Fitting a nanobody to a DUF2750 domain-containing protein

A site that combines an exposed strand, nonpolar side chains and a charged lysine poses a mixed chemical problem: a binder must satisfy backbone hydrogen bonds, cover greasy surface and accommodate a charge in one small space. Our target, a DUF2750 domain-containing protein from Alteromonadaceae, presents such a site. All structures and binding effects described here are computed predictions, not experimental findings.

Target sequence: MATAIPTDVETLIENIRIEQFWWDGVQIKIPFHCVYACIPNPVADEWKLINGVKVPLIRVDKYLIPLWDPFHQNMSEMPKLAVVISHHKGNQFGLFAYPADHIDEHIMLSYDEWFETQSSFQ

Starting nanobody: QVQLQESGGGLVQAGGSLRLSCAASGSTIRFNRSGWYRQAPGKQRELLASITSRGRTKYADSVKDRFTISRDNAKNTVYLQINSLKPEDTAVYYCNSIYYTDDGIQFDYWGQGTQVTVSS

Folding the sequences together gives this model.
Amino acid sequence: MATAIPTDVETLIENIRIEQFWWDGVQIKIPFHCVYACIPNPVADEWKLINGVKVPLIRVDKYLIPLWDPFHQNMSEMPKLAVVISHHKGNQFGLFAYPADHIDEHIMLSYDEWFETQSSFQ
Amino acid sequence: QVQLQESGGGLVQAGGSLRLSCAASGSTIRFNRSGWYRQAPGKQRELLASITSRGRTKYADSVKDRFTISRDNAKNTVYLQINSLKPEDTAVYYCNSIYYTDDGIQFDYWGQGTQVTVSS
Repeated sequence: MATAIPTDVETLIENIRIEQFWWDGVQIKIPFHCVYACIPNPVADEWKLINGVKVPLIRVDKYLIPLWDPFHQNMSEMPKLAVVISHHKGNQFGLFAYPADHIDEHIMLSYDEWFETQSSFQ
Repeated sequence: QVQLQESGGGLVQAGGSLRLSCAASGSTIRFNRSGWYRQAPGKQRELLASITSRGRTKYADSVKDRFTISRDNAKNTVYLQINSLKPEDTAVYYCNSIYYTDDGIQFDYWGQGTQVTVSS
């Protein structure tokens, strides 16, 4: 006999802490487990031109990582906050940062709520 | 720089209709989901309708028979047709569009809002 869809809400719900940041009028929502660090008043160790975009590199622990404008614009000045994000693609670990003007309180979403906002169209 | 611009609001008599538009400019971003919200003074912002990039729609029960969300991908524009308007529909209407990265980071874009006022 095929099993019915679970009716126990607790077995279907996993709360995900979502950090909320603002950059240039856009809200950026990042699952907490992806946030490696938040660096106030970041300082560029160097600047590089990558694909025509001027990108500051900041030092995080022993890594020198790009502080990416998520809209691929030149960074004209350093932001008040750098949100350092960890990611894994296959077996590769990497760090990069997005700029932010400020941080809002986090929110808690269920697994279904979070992934409903995430389209499968990527 | 991505900007969302609402238009189509205004003053309308009860029973009337308006078509709200939300145009995205300055970007080739294909949004994963777009939606319309409203907020009356002193009330919480309310989700009215949403539409995914594949065209799936959802509606709040309070408006499901009167409001229709649609999109024009070529113009990167989302519409909200609002029919049979009541004074209770008076609010600022906001569009929202959502993009997310391969790393699971979500970007929420909001317009500045357009006022809809329904006179009795």

Numbering is sequential along each chain, with no antibody scheme. The binder works mainly through CDR3. Its Gln106 and Asp108 pair backbone to backbone with target Lys29 and Gln27, while its Ile105 and Phe107 cover nearby nonpolar surface. Each design is made from and compared with the current lead, initially this nanobody.

Computed for Q106R: tighter binding to the target. Arginine keeps the backbone pairing and the packing against target Lys29 and Trp114, although it gives up a hydrogen bond to Thr117 and brings a like charge near Lys29. The pose shifts, and binder Tyr100 trades contact with target Gln118 for a hydrogen bond to the Trp114 backbone, which may outweigh those costs. This becomes the current lead.

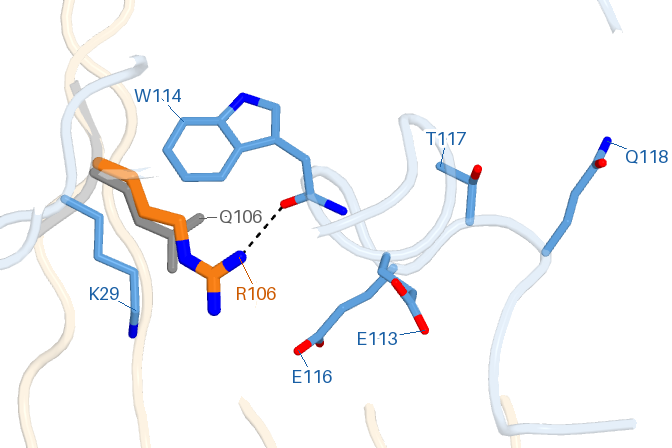
Q106R, with the old side chain gray, the new one orange and target residues, including Lys29, Trp114 and Thr117, blue. In every panel, a dashed line is a polar contact in that particular model; a bond that most other predictions lack is treated as absent in the text.

What the Y59E, I105L, R106V variant does to predicted binding is reduce it greatly. No reliable placement emerges. In the lead, binder Ile105 lies against target Ile30, Ile85, Phe96 and Tyr98, whereas binder Tyr59 only grazes target Phe121. Disturbing CDR3 at 105 and 106 seems the likelier cause, but the replacements cannot be separated.

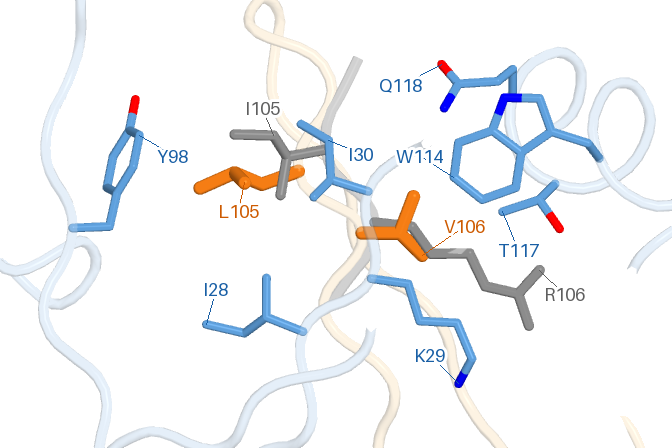
R106V and I105L, with target Lys29, Ile30, Tyr98 and Trp114.

Next we evaluate K58N, Y100E and D103S. This binder is predicted to bind more weakly than the current lead. Its Asn58 still meets target Phe121, but Glu100 loses the hydrogen bond to target Trp114, and Ser103 scarcely reaches target His87, the aspartate's former partner. Either loss could matter, as could an accompanying shift in pose.

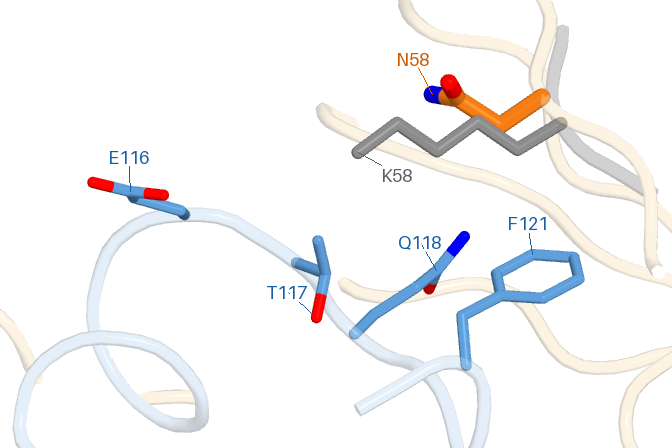
K58N, with target Glu116, Gln118 and Phe121.

As a result of Y59K and D108E, modelled affinity decreases sharply. Binder Glu108 retains the backbone pairing and the salt bridge to target Lys29. Position 59 loses its faint touch on target Phe121, and binder Gln1 loses a hydrogen bond to target Asp24. These modest changes hardly explain so large a drop.

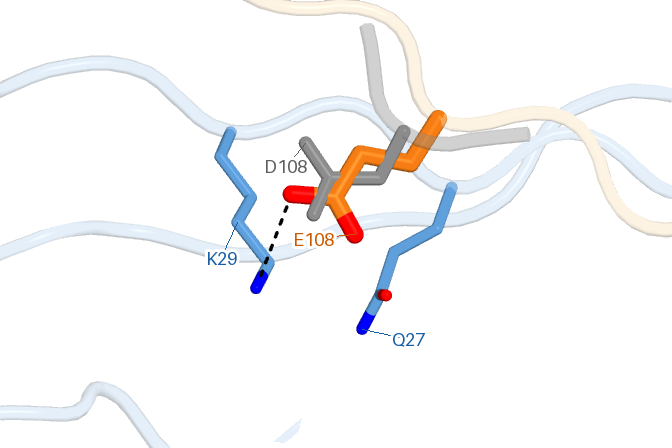
D108E, with target Gln27 and Lys29.

The binder is next modified through D103P and G104F, and its predicted affinity rises. Where glycine offered no side chain, binder Phe104 lays a ring against target Pro31 and Cys34. Binder Pro103 exchanges the contact with target His87 for a backbone hydrogen bond to Trp114. Added nonpolar burial and a stiffer loop are both plausible contributors, and both replacements are carried forward.

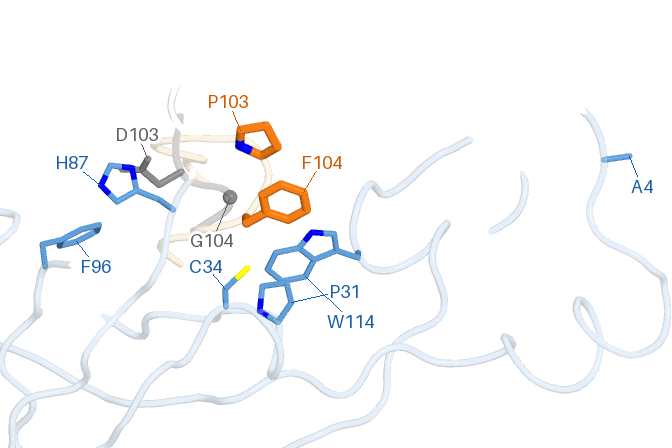
G104F and D103P, with target Pro31, Cys34, His87 and Trp114.

Computed for R56S, K58N and D108I: weaker binding. Binder Ile108 keeps the backbone pairing but cannot form a salt bridge with target Lys29. The shorter side chains at 56 and 58 let go of target Gln118, and binder Tyr100 leaves target Trp114. The penalty may be shared among these losses.

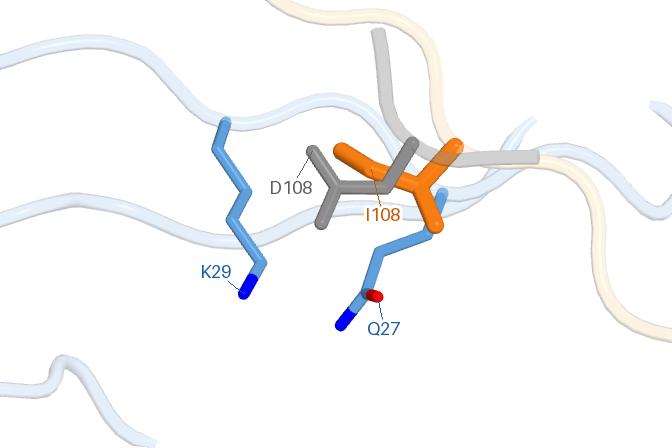
D108I, with target Gln27 and Lys29.

What T28N, R30K and T52A do to predicted binding is improve it. None of these binder positions holds a steady target contact before or after. Elsewhere, binder Phe104 gains target Phe115 and binder Arg33 leaves target Glu116, so the effect may be indirect, with no clear explanation in the contacts. All three join the current lead.

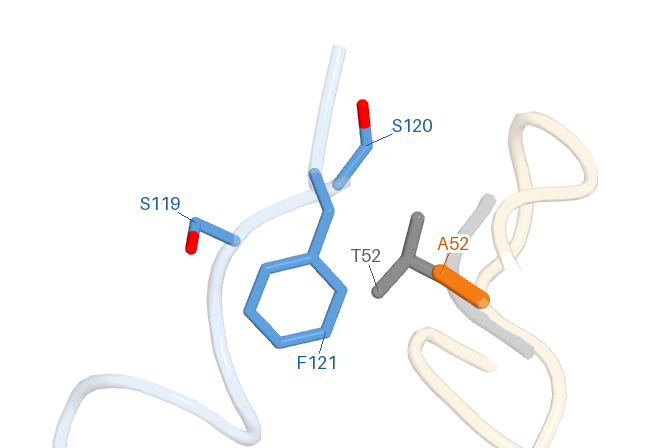
T52A, with target Ser119, Ser120 and Phe121.

We evaluate R54D, and this binder is expected to bind more weakly than the current lead. Neither side chain at 54 engages the target steadily. However, binder Lys58 loses a salt bridge to target Glu116, and binder Phe104 parts from target Phe115, while other contacts form. The charge reversal may act by rearranging its surroundings.

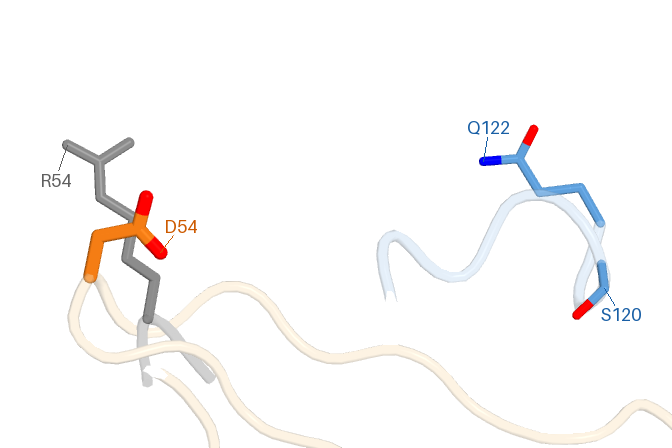
R54D, with target Ser120 and Gln122.

As a result of R33D, Y100L and I105D, computed affinity decreases steeply, and the binder has no dependable pose. In the lead, binder Arg33 rests on target Thr117, Tyr100 bonds to target Trp114, and Ile105 sits among target Ile30, Ile85 and Tyr98. Leucine lacks the tyrosine hydroxyl, and burying aspartate in nonpolar surroundings is generally costly, so several causes are plausible.

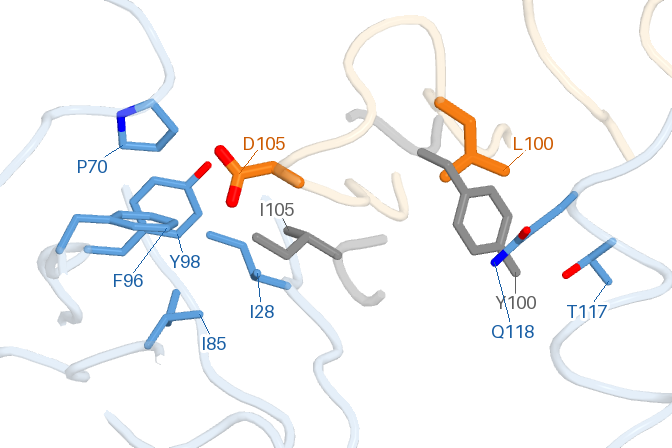
Y100L and I105D laid onto the earlier design's pose, with target Ile85, Phe96, Tyr98 and Thr117.

The binder is modified through N32Y, R106N and D108S, and its predicted affinity falls a long way. Again no trustworthy complex results. Binder Asn32 only brushed the target, but Arg106 and Asp108 both lay against target Lys29. Shorter, neutral side chains probably sacrifice packing along with the salt bridge.

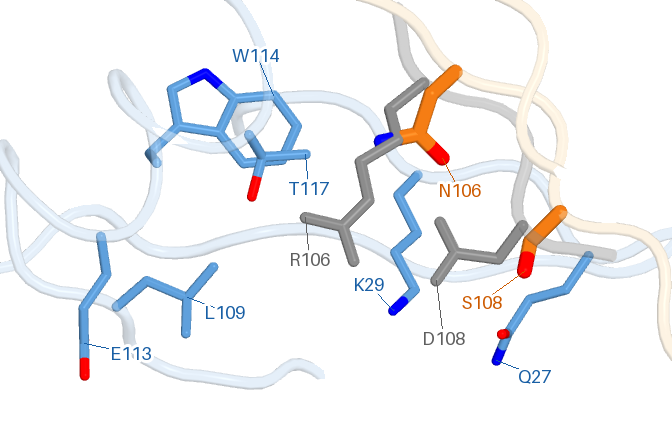
R106N and D108S, with target Gln27, Lys29 and Trp114.

Computed for D108E alone: much weaker binding. The salt bridge and backbone pairing survive, but position 108 no longer packs against target Gln27, and binder Tyr100 loses its hold on target Trp114. One extra methylene apparently disturbs the fit despite conserving charge. This suggests that D108E also hurt when paired with Y59K.

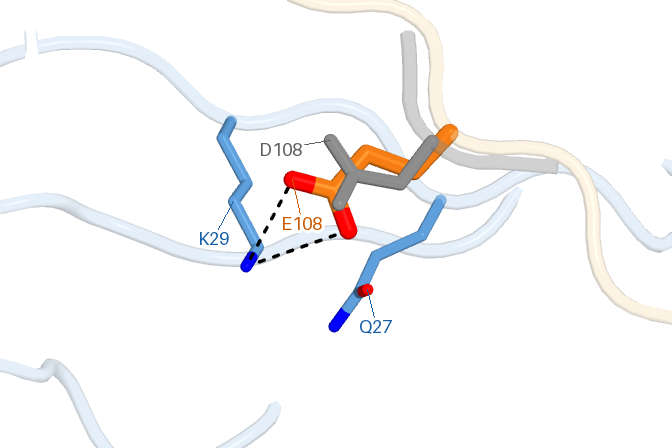
D108E, with target Gln27 and Lys29.

What Y109R does to modelled binding is reduce it. Binder Arg109 keeps contact with target Val26 and even adds Phe71. Yet the pose shifts, and binder Tyr100 and Phe104 lose packing against target Trp114 and Phe115, respectively. A local gain seems to be outweighed by losses across the interface.

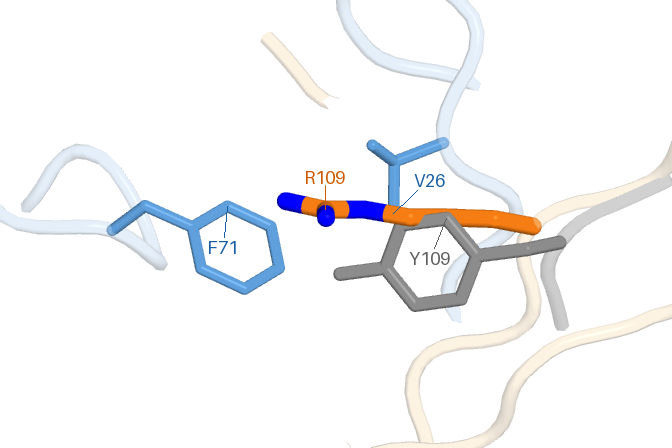
Y109R, with target Val26 and Phe71.

We evaluate R54D, T101S and D102S together. This binder is predicted to bind more strongly than the current lead, and replaces it. Its Asp54 now touches target Ser120, while neither serine makes a lasting contact, and the old Thr101 only skimmed target Tyr98. Because R54D alone was unfavorable on the same lead, the serine pair makes the difference here, perhaps through loop conformation.

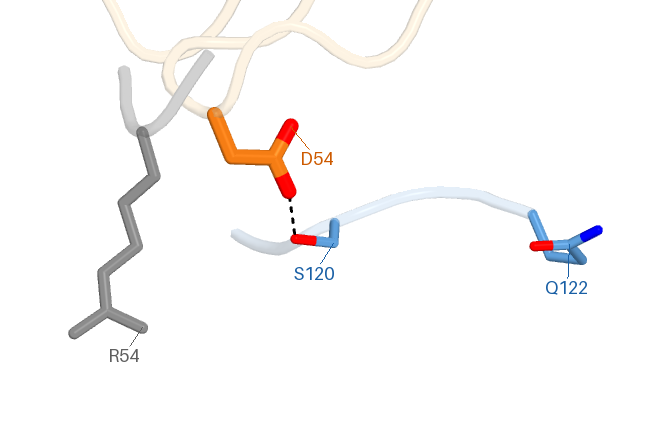
R54D, with target Ser120 and Gln122.

As a result of I98S, Y100L and Y109G, predicted affinity decreases greatly, leaving no credible pose. Binder Ile98 was marginal to the interface, but Tyr100 engaged target Trp114, Thr117 and Gln118, and binder Tyr109 covered target Val26. Removing both rings plausibly deprives the loop of support at either end.

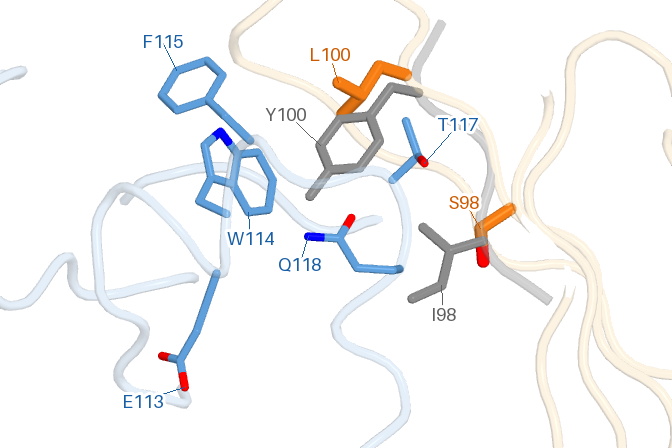
Y100L and I98S, with target Trp114, Thr117 and Gln118.

The binder is modified through F104W, and its computed affinity holds about steady. Tryptophan keeps target Pro31 and Cys34 and also reaches His33 and Phe115. The broader contact brings no evident benefit, so the current lead keeps phenylalanine.

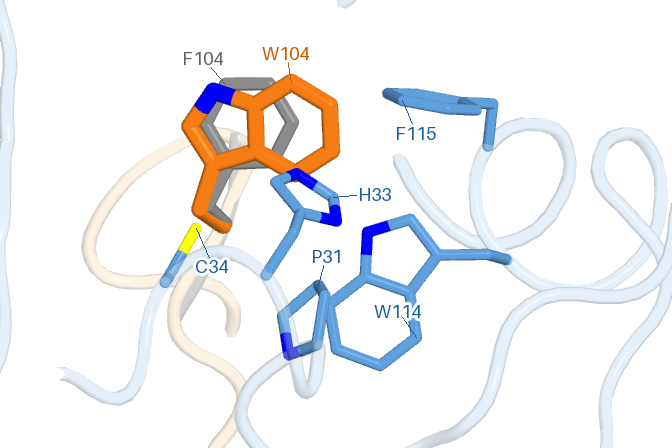
F104W, with target Pro31, His33, Cys34 and Phe115.

The best design overall carries T28N, R30K, T52A, R54D, T101S, D102S, D103P, G104F and Q106R. It is predicted to bind far better than the starting nanobody, with a confidently modelled interface.

Final sequence: QVQLQESGGGLVQAGGSLRLSCAASGSNIKFNRSGWYRQAPGKQRELLASIASDGRTKYADSVKDRFTISRDNAKNTVYLQINSLKPEDTAVYYCNSIYYSSPFIRFDYWGQGTQVTVSS

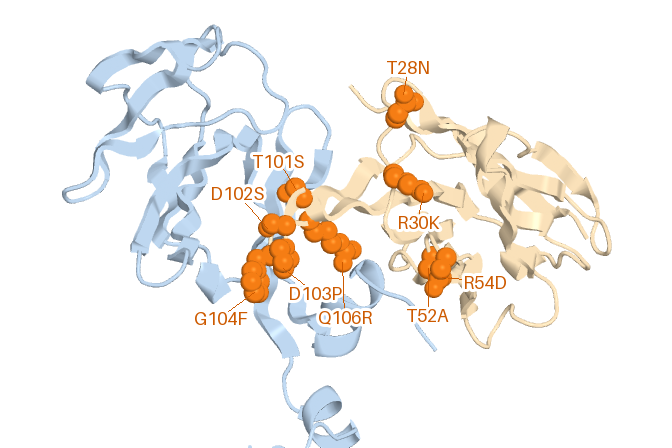
The final complex, with the target pale blue, the binder pale orange and side chains that differ from the start as orange spheres.

For this target, the predictions favor a CDR3 that pairs its backbone with target Lys29 and Gln27 through binder positions 106 and 108. They prefer arginine to glutamine at 106, and short, acidic aspartate at 108. Around that pairing they favor nonpolar cover: an aromatic ring at 104, introduced with Pro103, against target Pro31 and Cys34, alongside binder Ile105, Tyr109 and the never-varied Phe107. Binder Tyr100 supplies both packing and hydrogen bonding to the target helix around Trp114.

The predictions disfavor glutamate at 108, arginine at 109, and aspartate at 54 without the serines at 101 and 102. On the less direct evidence of combined replacements, they also argue against removing Tyr100, charging position 105 or neutralizing position 108.